# Minibinder mutations against a Terrabacteria acylphosphatase

Target, an acylphosphatase from the Terrabacteria group: MRRARVLVAGRVQGVGFRAATRERALALGLTGRVANRPDGRVVAEVQGPEAAVAAFLAWVRTGPPWARVERVEAEDLPPDPAETRFEIRPFPWGGAS

Starting binder, 83 residues: MRLRRRAERLKERLIEELHMSPAIAEDIVADLFDPSVPPGAFEQGSGPAAPIAAELLALRRSIDPESRRRFKARFARRRRRRN

A model of the two together, with the target as the first chain:
């Protein structure tokens, strides 16, 4: 079980990035969340098997067709075993941002 | 209202003409009303998307700040509940 926080910069808002992220994460069996940040970046947290997290990190460098991903930053987080969904949520997340 | 109707029509065009998934199309349309989304996000320069992208940009420019704030809050709540 691996959890990663991902920050995506570029032309990544207004291009369906959050919905595409959710679709991809669900197809890979991942849980987590995604939001638009006020600074124009997209932030996601993805959790699941290591191979699935790695596949997601590879995909996010491309994103949906209208995106132009310029930079991806990733860091590992402690897993949250209670998490069962992948949600699009408004930023910040529960004040923990 | 007129802005909501235009936004829904553009969503339908994204799905039907560009074969975009409904969730992705809805996310793009919701971002029209998000004041933090850069205007350049809606500028698609060429290809079959260009006419729709031009209409998205025109709609984006016509939305006043109060309508954007109100509509964004409503879309954010609905998206969370549906997801």
């Amino acid at each position: 079980m691996r959890r990663a926080r991902v920050l995506v910069a570029g032309r990544v808002q207004g291009v369906g990035f959050r919905a595409a992220t959710r679709e991809r994460a669900l197809a890979l069996g991942l849980t987590g969340r995604v939001a638009n940040r006020p600074d124009g970046r997209v932030v996601a947290e993805v959790q699941g098997p290591e191979a699935a997290v790695a596949a997601f990190l590879a995909w996010v460098r491309t994103g949906p067709p209208w995106a132009r991903v310029e930079r991806v930053e990733a860091e590992d987080l402690p897993p949250d075993p209670a998490e069962t969904r992948f949600e699009i949520r408004p930023f910040p997340w529960g004040g923990a941002s | 209202m007129r802005l909501r109707r235009r936004a829904e029509r553009l969503k339908e065009r994204l799905i039907e003409e560009l074969h975009m998934s409904p969730a992705i199309a809805e996310d793009i349309v919701a971002d029209l009303f998000d004041p933090s989304v850069p205007p350049g996000a809606f500028e698609q320069g060429s290809g079959p998307a260009a006419p729709i992208a031009a209409e998205l940009l025109a709609l984006r420019r016509s939305i006043d700040p109060e309508s954007r704030r109100r509509f964004k809050a409503r879309f954010a709540r609905r998206r969370r509940r549906r997801n």

The site spans the target's Q13–G16 loop, the following helix and W66 on a separate loop. Binder helix 2 lies along the first two, and hydrophobic binder side chains gather around target W66. Residues not labelled as the target's belong to the binder.

All structures and binding outcomes here come from computational prediction, not measurement. Each trial mutates the incumbent, the best design so far, and is compared with it.

## A41W + N83Q

This pair is predicted to strengthen binding and becomes the incumbent. Loop residue A41 only grazes the target, whereas tryptophan packs against target R11, G14 and V15, and F42 gives up its packing on target G14. The terminal residue shifts from brushing target R22 to brushing target R85, E87 and I88. The added aromatic surface is a plausible cause, though neither mutation is tested alone.

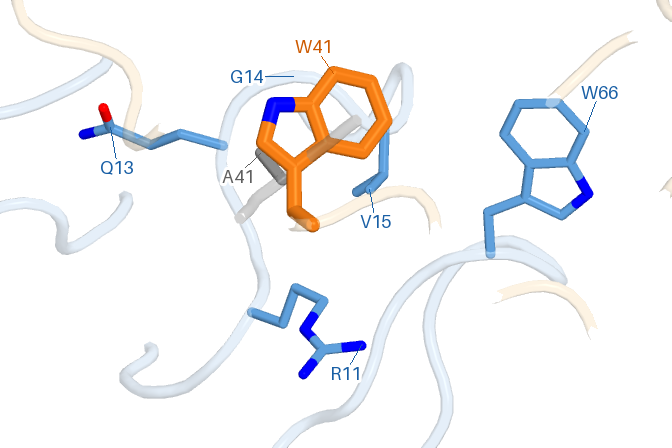
A41W beside target R11, Q13, G14, V15 and W66, with the old side chain gray, the new one orange and target residues blue. Here and below, any dashes link polar atoms that lie close in one sampled model; the text follows the consensus of the predictions, so the two can differ.

## S21H + F42Y

Together these loop mutations are predicted to weaken binding sharply. Histidine keeps serine's hydrogen bond to target E23 and adds packing, while tyrosine loses a faint contact with target G14. W41 gains a hydrogen bond, but I24, D27 and I28 each lose an interaction, suggesting that helix 2 sits less well.

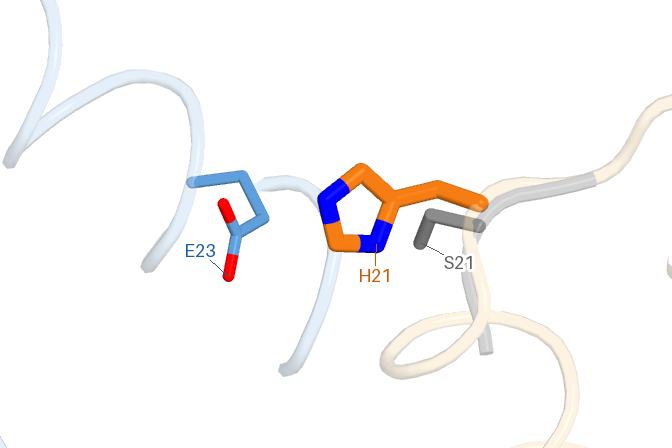
S21H with target E23.

## R82L

R82L is predicted to strengthen binding and is carried forward. Neither side chain at this helix 4 position touches the target steadily. Neighboring Q83, however, now packs on target I88 and hydrogen bonds to its backbone, so leucine may help indirectly by positioning the binder's tail.

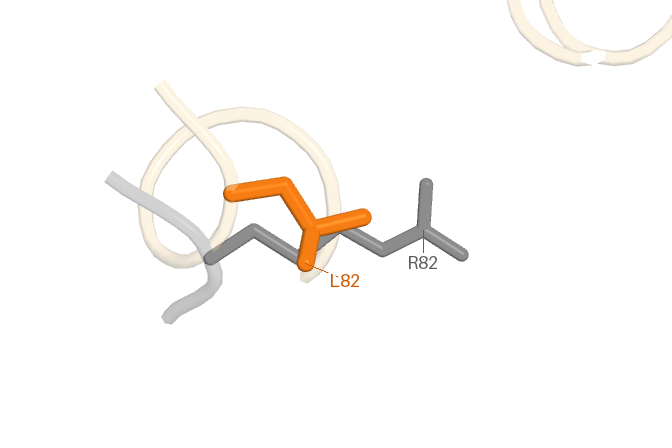
R82L, with no target residue close enough to draw.

## V37K

Predicted binding weakens greatly with V37K. The loop valine packs on target Q13, and with lysine the binder cannot be placed reliably at all. A long, charged chain may fit poorly where a compact hydrophobic one sits.

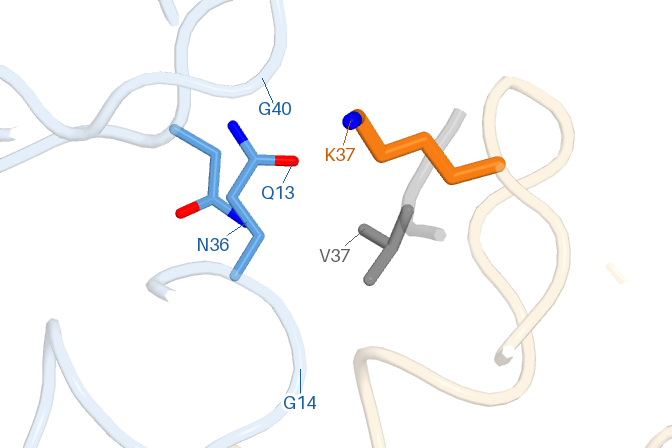
V37K laid onto the earlier pose, with target Q13, G14, N36 and G40.

## L18M + A53E

These mutations are predicted to weaken binding. Methionine in helix 1 packs on target W66 as leucine does. In helix 3, glutamate reaches that ring more fully than alanine, but A49 loses contact with it. A carboxylate may be unwelcome in this hydrophobic cluster, although methionine could also contribute.

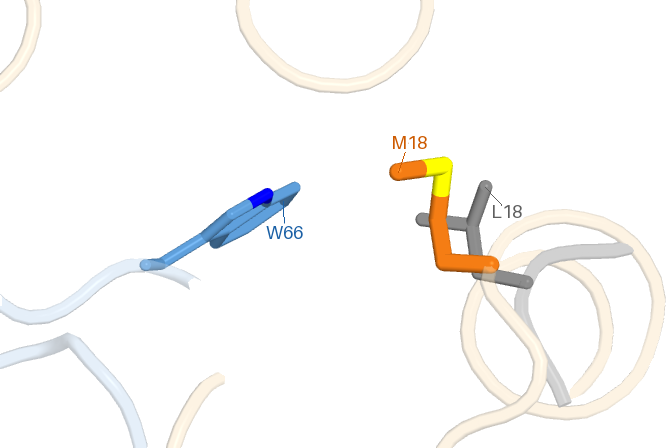
L18M with target W66.

## R79Y + Q83L

A large predicted weakening follows R79Y + Q83L. In helix 4, tyrosine keeps arginine's packing on target I88 and removes a positive charge near target R18. Leucine, however, loses all of Q83's contacts: packing on target R22, E87 and I88, and hydrogen bonds involving target R85 and I88. W41 also leaves target G14. Release of the tail may outweigh any relief from repulsion.

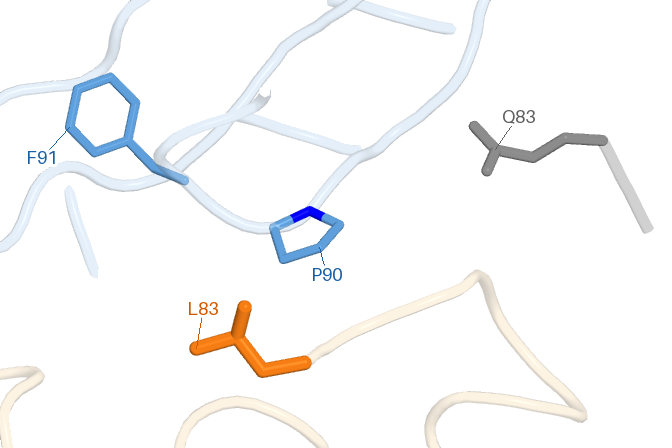
Q83L near target P90 and F91, with the old binder laid onto the new pose.

## S21D + R79Y

S21D + R79Y is predicted to weaken binding severely. Aspartate loses serine's hydrogen bond to target E23, which it would be expected to repel, and I24 also leaves that glutamate. Y79 still packs on target I88, but Q83 loses part of its hold. Both trials containing R79Y fare badly, so aspartate may not be the only cause.

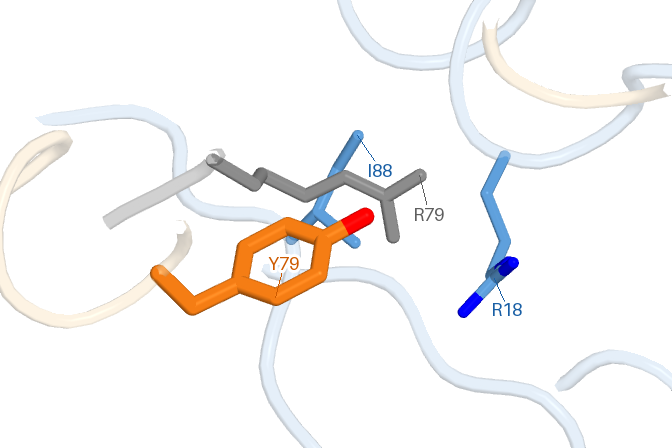
R79Y with target R18 and I88.

## M20L + P38G

This pair leaves predicted binding essentially unchanged, and the incumbent stays. Leucine drops methionine's packing on target W66, and glycine drops proline's glancing contact with target Q13. Both loop contacts appear dispensable.

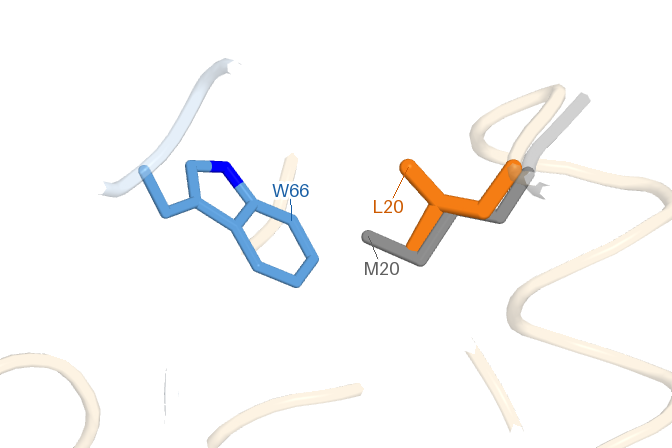
M20L with target W66.

## E43R

E43R is predicted to weaken binding. Either loop residue only skims target R11, but the mutation puts a positive charge in place of a negative one near that arginine, which may be unfavorable. R79 and Q83 also lose contacts around target R85–I88, for no evident local reason.

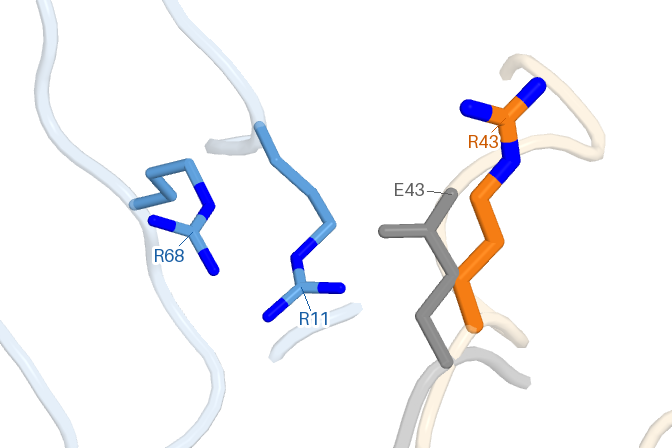
E43R with target R11 and R68.

## I28M

On its own, I28M is predicted to weaken binding markedly. From helix 2, isoleucine packs on target V15, G16 and W66, whereas methionine misses the glycine. A53 replaces M20 against target W66, and R79 and Q83 lose contacts. The branched shape seems to seat the helix better than a flexible chain of similar size.

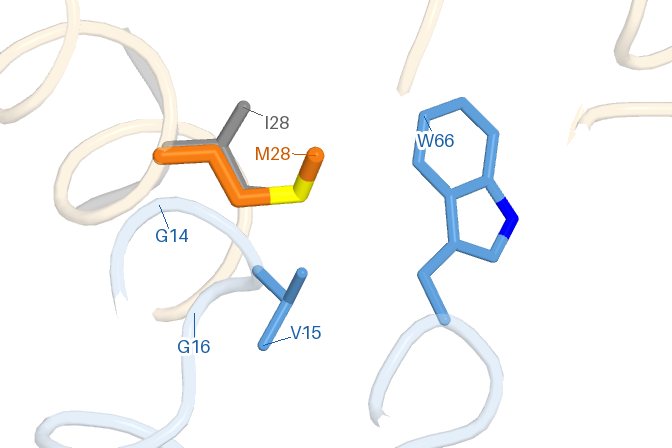
I28M with target G14, V15, G16 and W66.

## W41S + A49V

Predicted binding is much weaker with W41S + A49V. Serine hydrogen bonds to the backbone of target Q13 but gives up tryptophan's packing on target G14 and W66, and F42 returns to that glycine. In helix 3, V49 still touches target W66, while L56 no longer does. Q83 loosens too. Lost aromatic bulk, crowding by valine or both could be responsible.

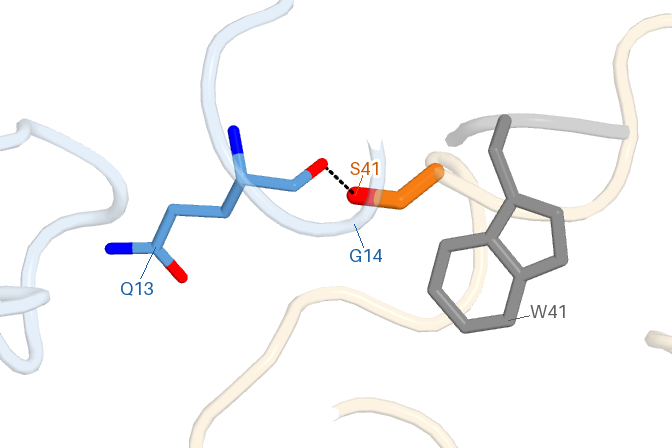
W41S with target Q13 and G14, the old binder laid onto the new pose.

## I24Q + R79I

The two are predicted to weaken binding substantially. In helix 2, glutamine keeps the packing on target A19 and A20 and trades packing on target E23 for a hydrogen bond. I79 lacks arginine's contact with target I88, and Q83 loses its bond to target R85. A polar amide may suit the alanine patch poorly, but the tail's losses could matter as much.

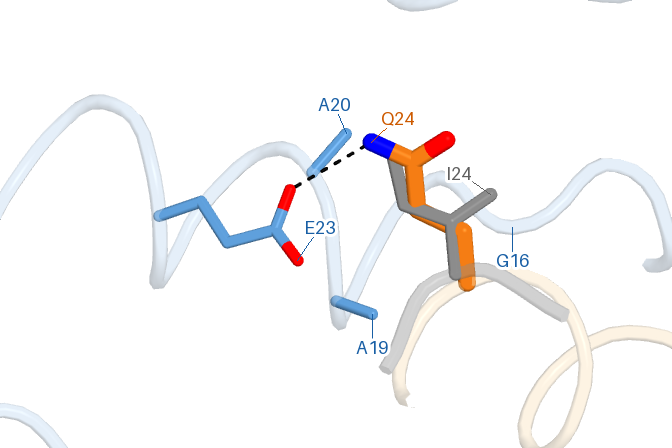
I24Q with target G16, A19, A20 and E23.

## A23K + Q44S

This combination is predicted to weaken binding considerably. A23 in helix 2 lightly touches target A19 and E23, whereas lysine brings a positive charge close to target R22. Serine loses the packing that loop residue Q44 makes on target W66 in the incumbent, and Q83 stops packing on target E87 and I88. Repulsion and lost packing may both count.

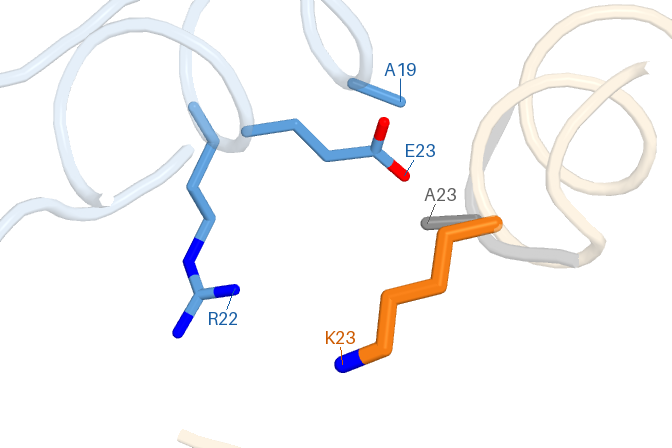
A23K with target A19, R22 and E23.

## L14K + R79N

L14K + R79N is predicted to weaken binding drastically. No dependable pose emerges, so the new contacts are unknown. Lysine replaces a helix 1 leucine that packs on target W66, plausibly disrupting the hydrophobic cluster, and asparagine shortens the side chain that reaches target I88.

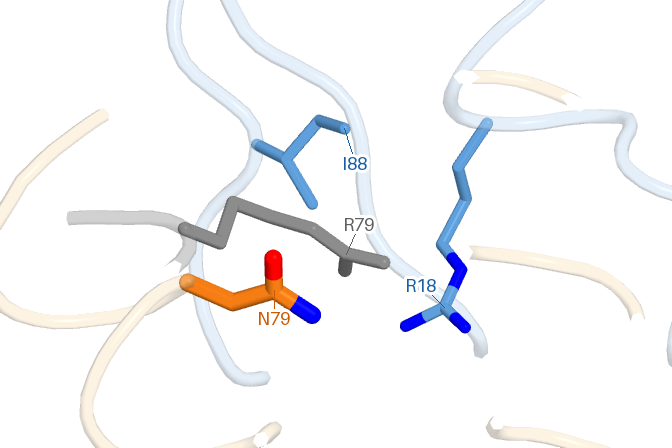
R79N with target R18 and I88.

## I24V + A30E

These helix 2 mutations are predicted to strengthen binding and join the incumbent. Valine keeps the nonpolar packing on target A19 and A20 while dropping that on target E23. A30 has no steady contact, but glutamate just reaches target R18. A better fit and charge attraction are both possible explanations.

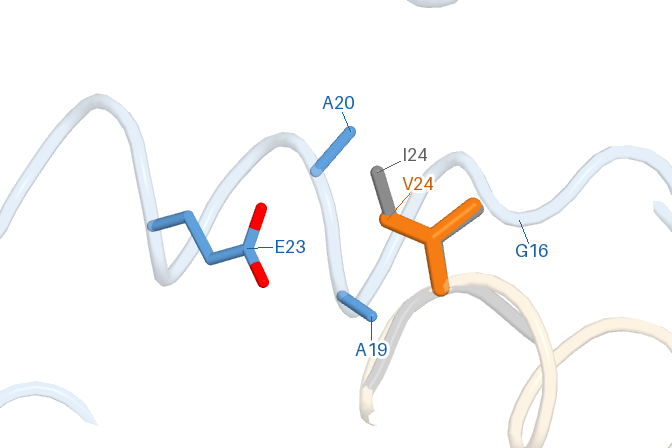
I24V with target G16, A19, A20 and E23.

## E30A + W41A

Restoring these two alanines is predicted to weaken binding heavily. Position 30 loses its light contact with target R18. Position 41 loses packing on target G14, V15 and W66 and a hydrogen bond to the glycine's backbone. F42 again moves onto target G14, apparently without compensating. The result agrees with an important role for W41, though it does not isolate it.

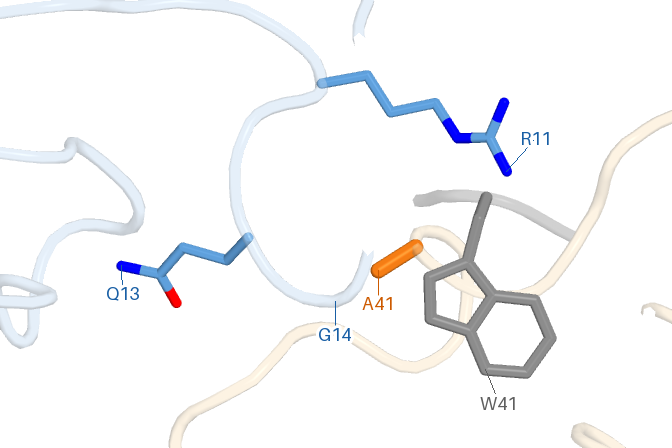
W41A with target R11, Q13 and G14, the old binder laid onto the new pose.

## K11M + R77E

Predicted binding holds about level with K11M + R77E, which is not carried forward. These positions, in helices 1 and 4, make no steady target contact before or after. W41 loses its packing on target W66, suggesting that its contacts with the target's G14–V15 segment matter more.

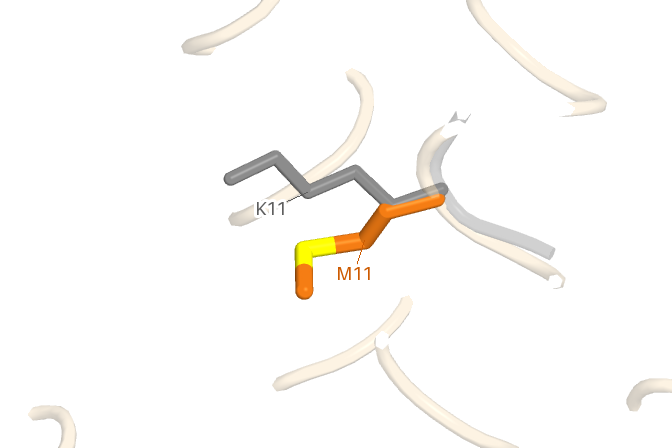
K11M, with no target residue close enough to draw.

## The resulting design

The best design carries I24V + A30E + A41W + R82L + N83Q. It is predicted to bind far more strongly than the starting binder, with a confidently modelled interface.

Final binder: MRLRRRAERLKERLIEELHMSPAVAEDIVEDLFDPSVPPGWFEQGSGPAAPIAAELLALRRSIDPESRRRFKARFARRRRRLQ

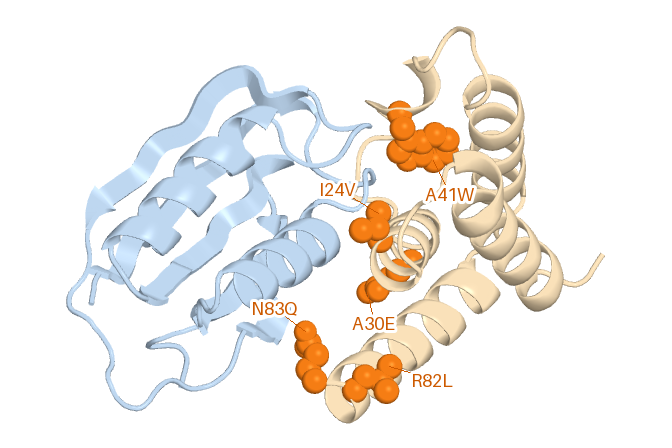
The whole final complex, with the target pale blue, the binder pale orange and side chains that differ from the start as orange spheres.

## What this target wants from a binder

The predictions favor hydrophobic side chains around target W66, supplied by L14, L18, I28, A49 and L56. Isoleucine is clearly preferred to methionine at 28. The target's Q13–V15 stretch suits a compact hydrophobic residue at 37 and tryptophan at 41, while target A19 and A20 suit a branched nonpolar residue at 24.

The modelled polar anchors are D27 and D31, which form salt bridges with target R18 and hydrogen bond to the target's backbone. Neither is mutated here, so their importance is inferred from contacts. E30 adds negative charge nearby, and S21 bonds to target E23. At the tail, the predictions favor L82 and Q83, with Q83 and R79 resting on target I88. Every replacement of R79 fares badly despite its nearness to target R18, although each comes with another mutation.

The predictions argue against lysine at 37 and positive charge at 43. Paired mutations also caution against charge in the cluster around target W66, lysine near target R22, aspartate facing target E23 and a small residue at 41.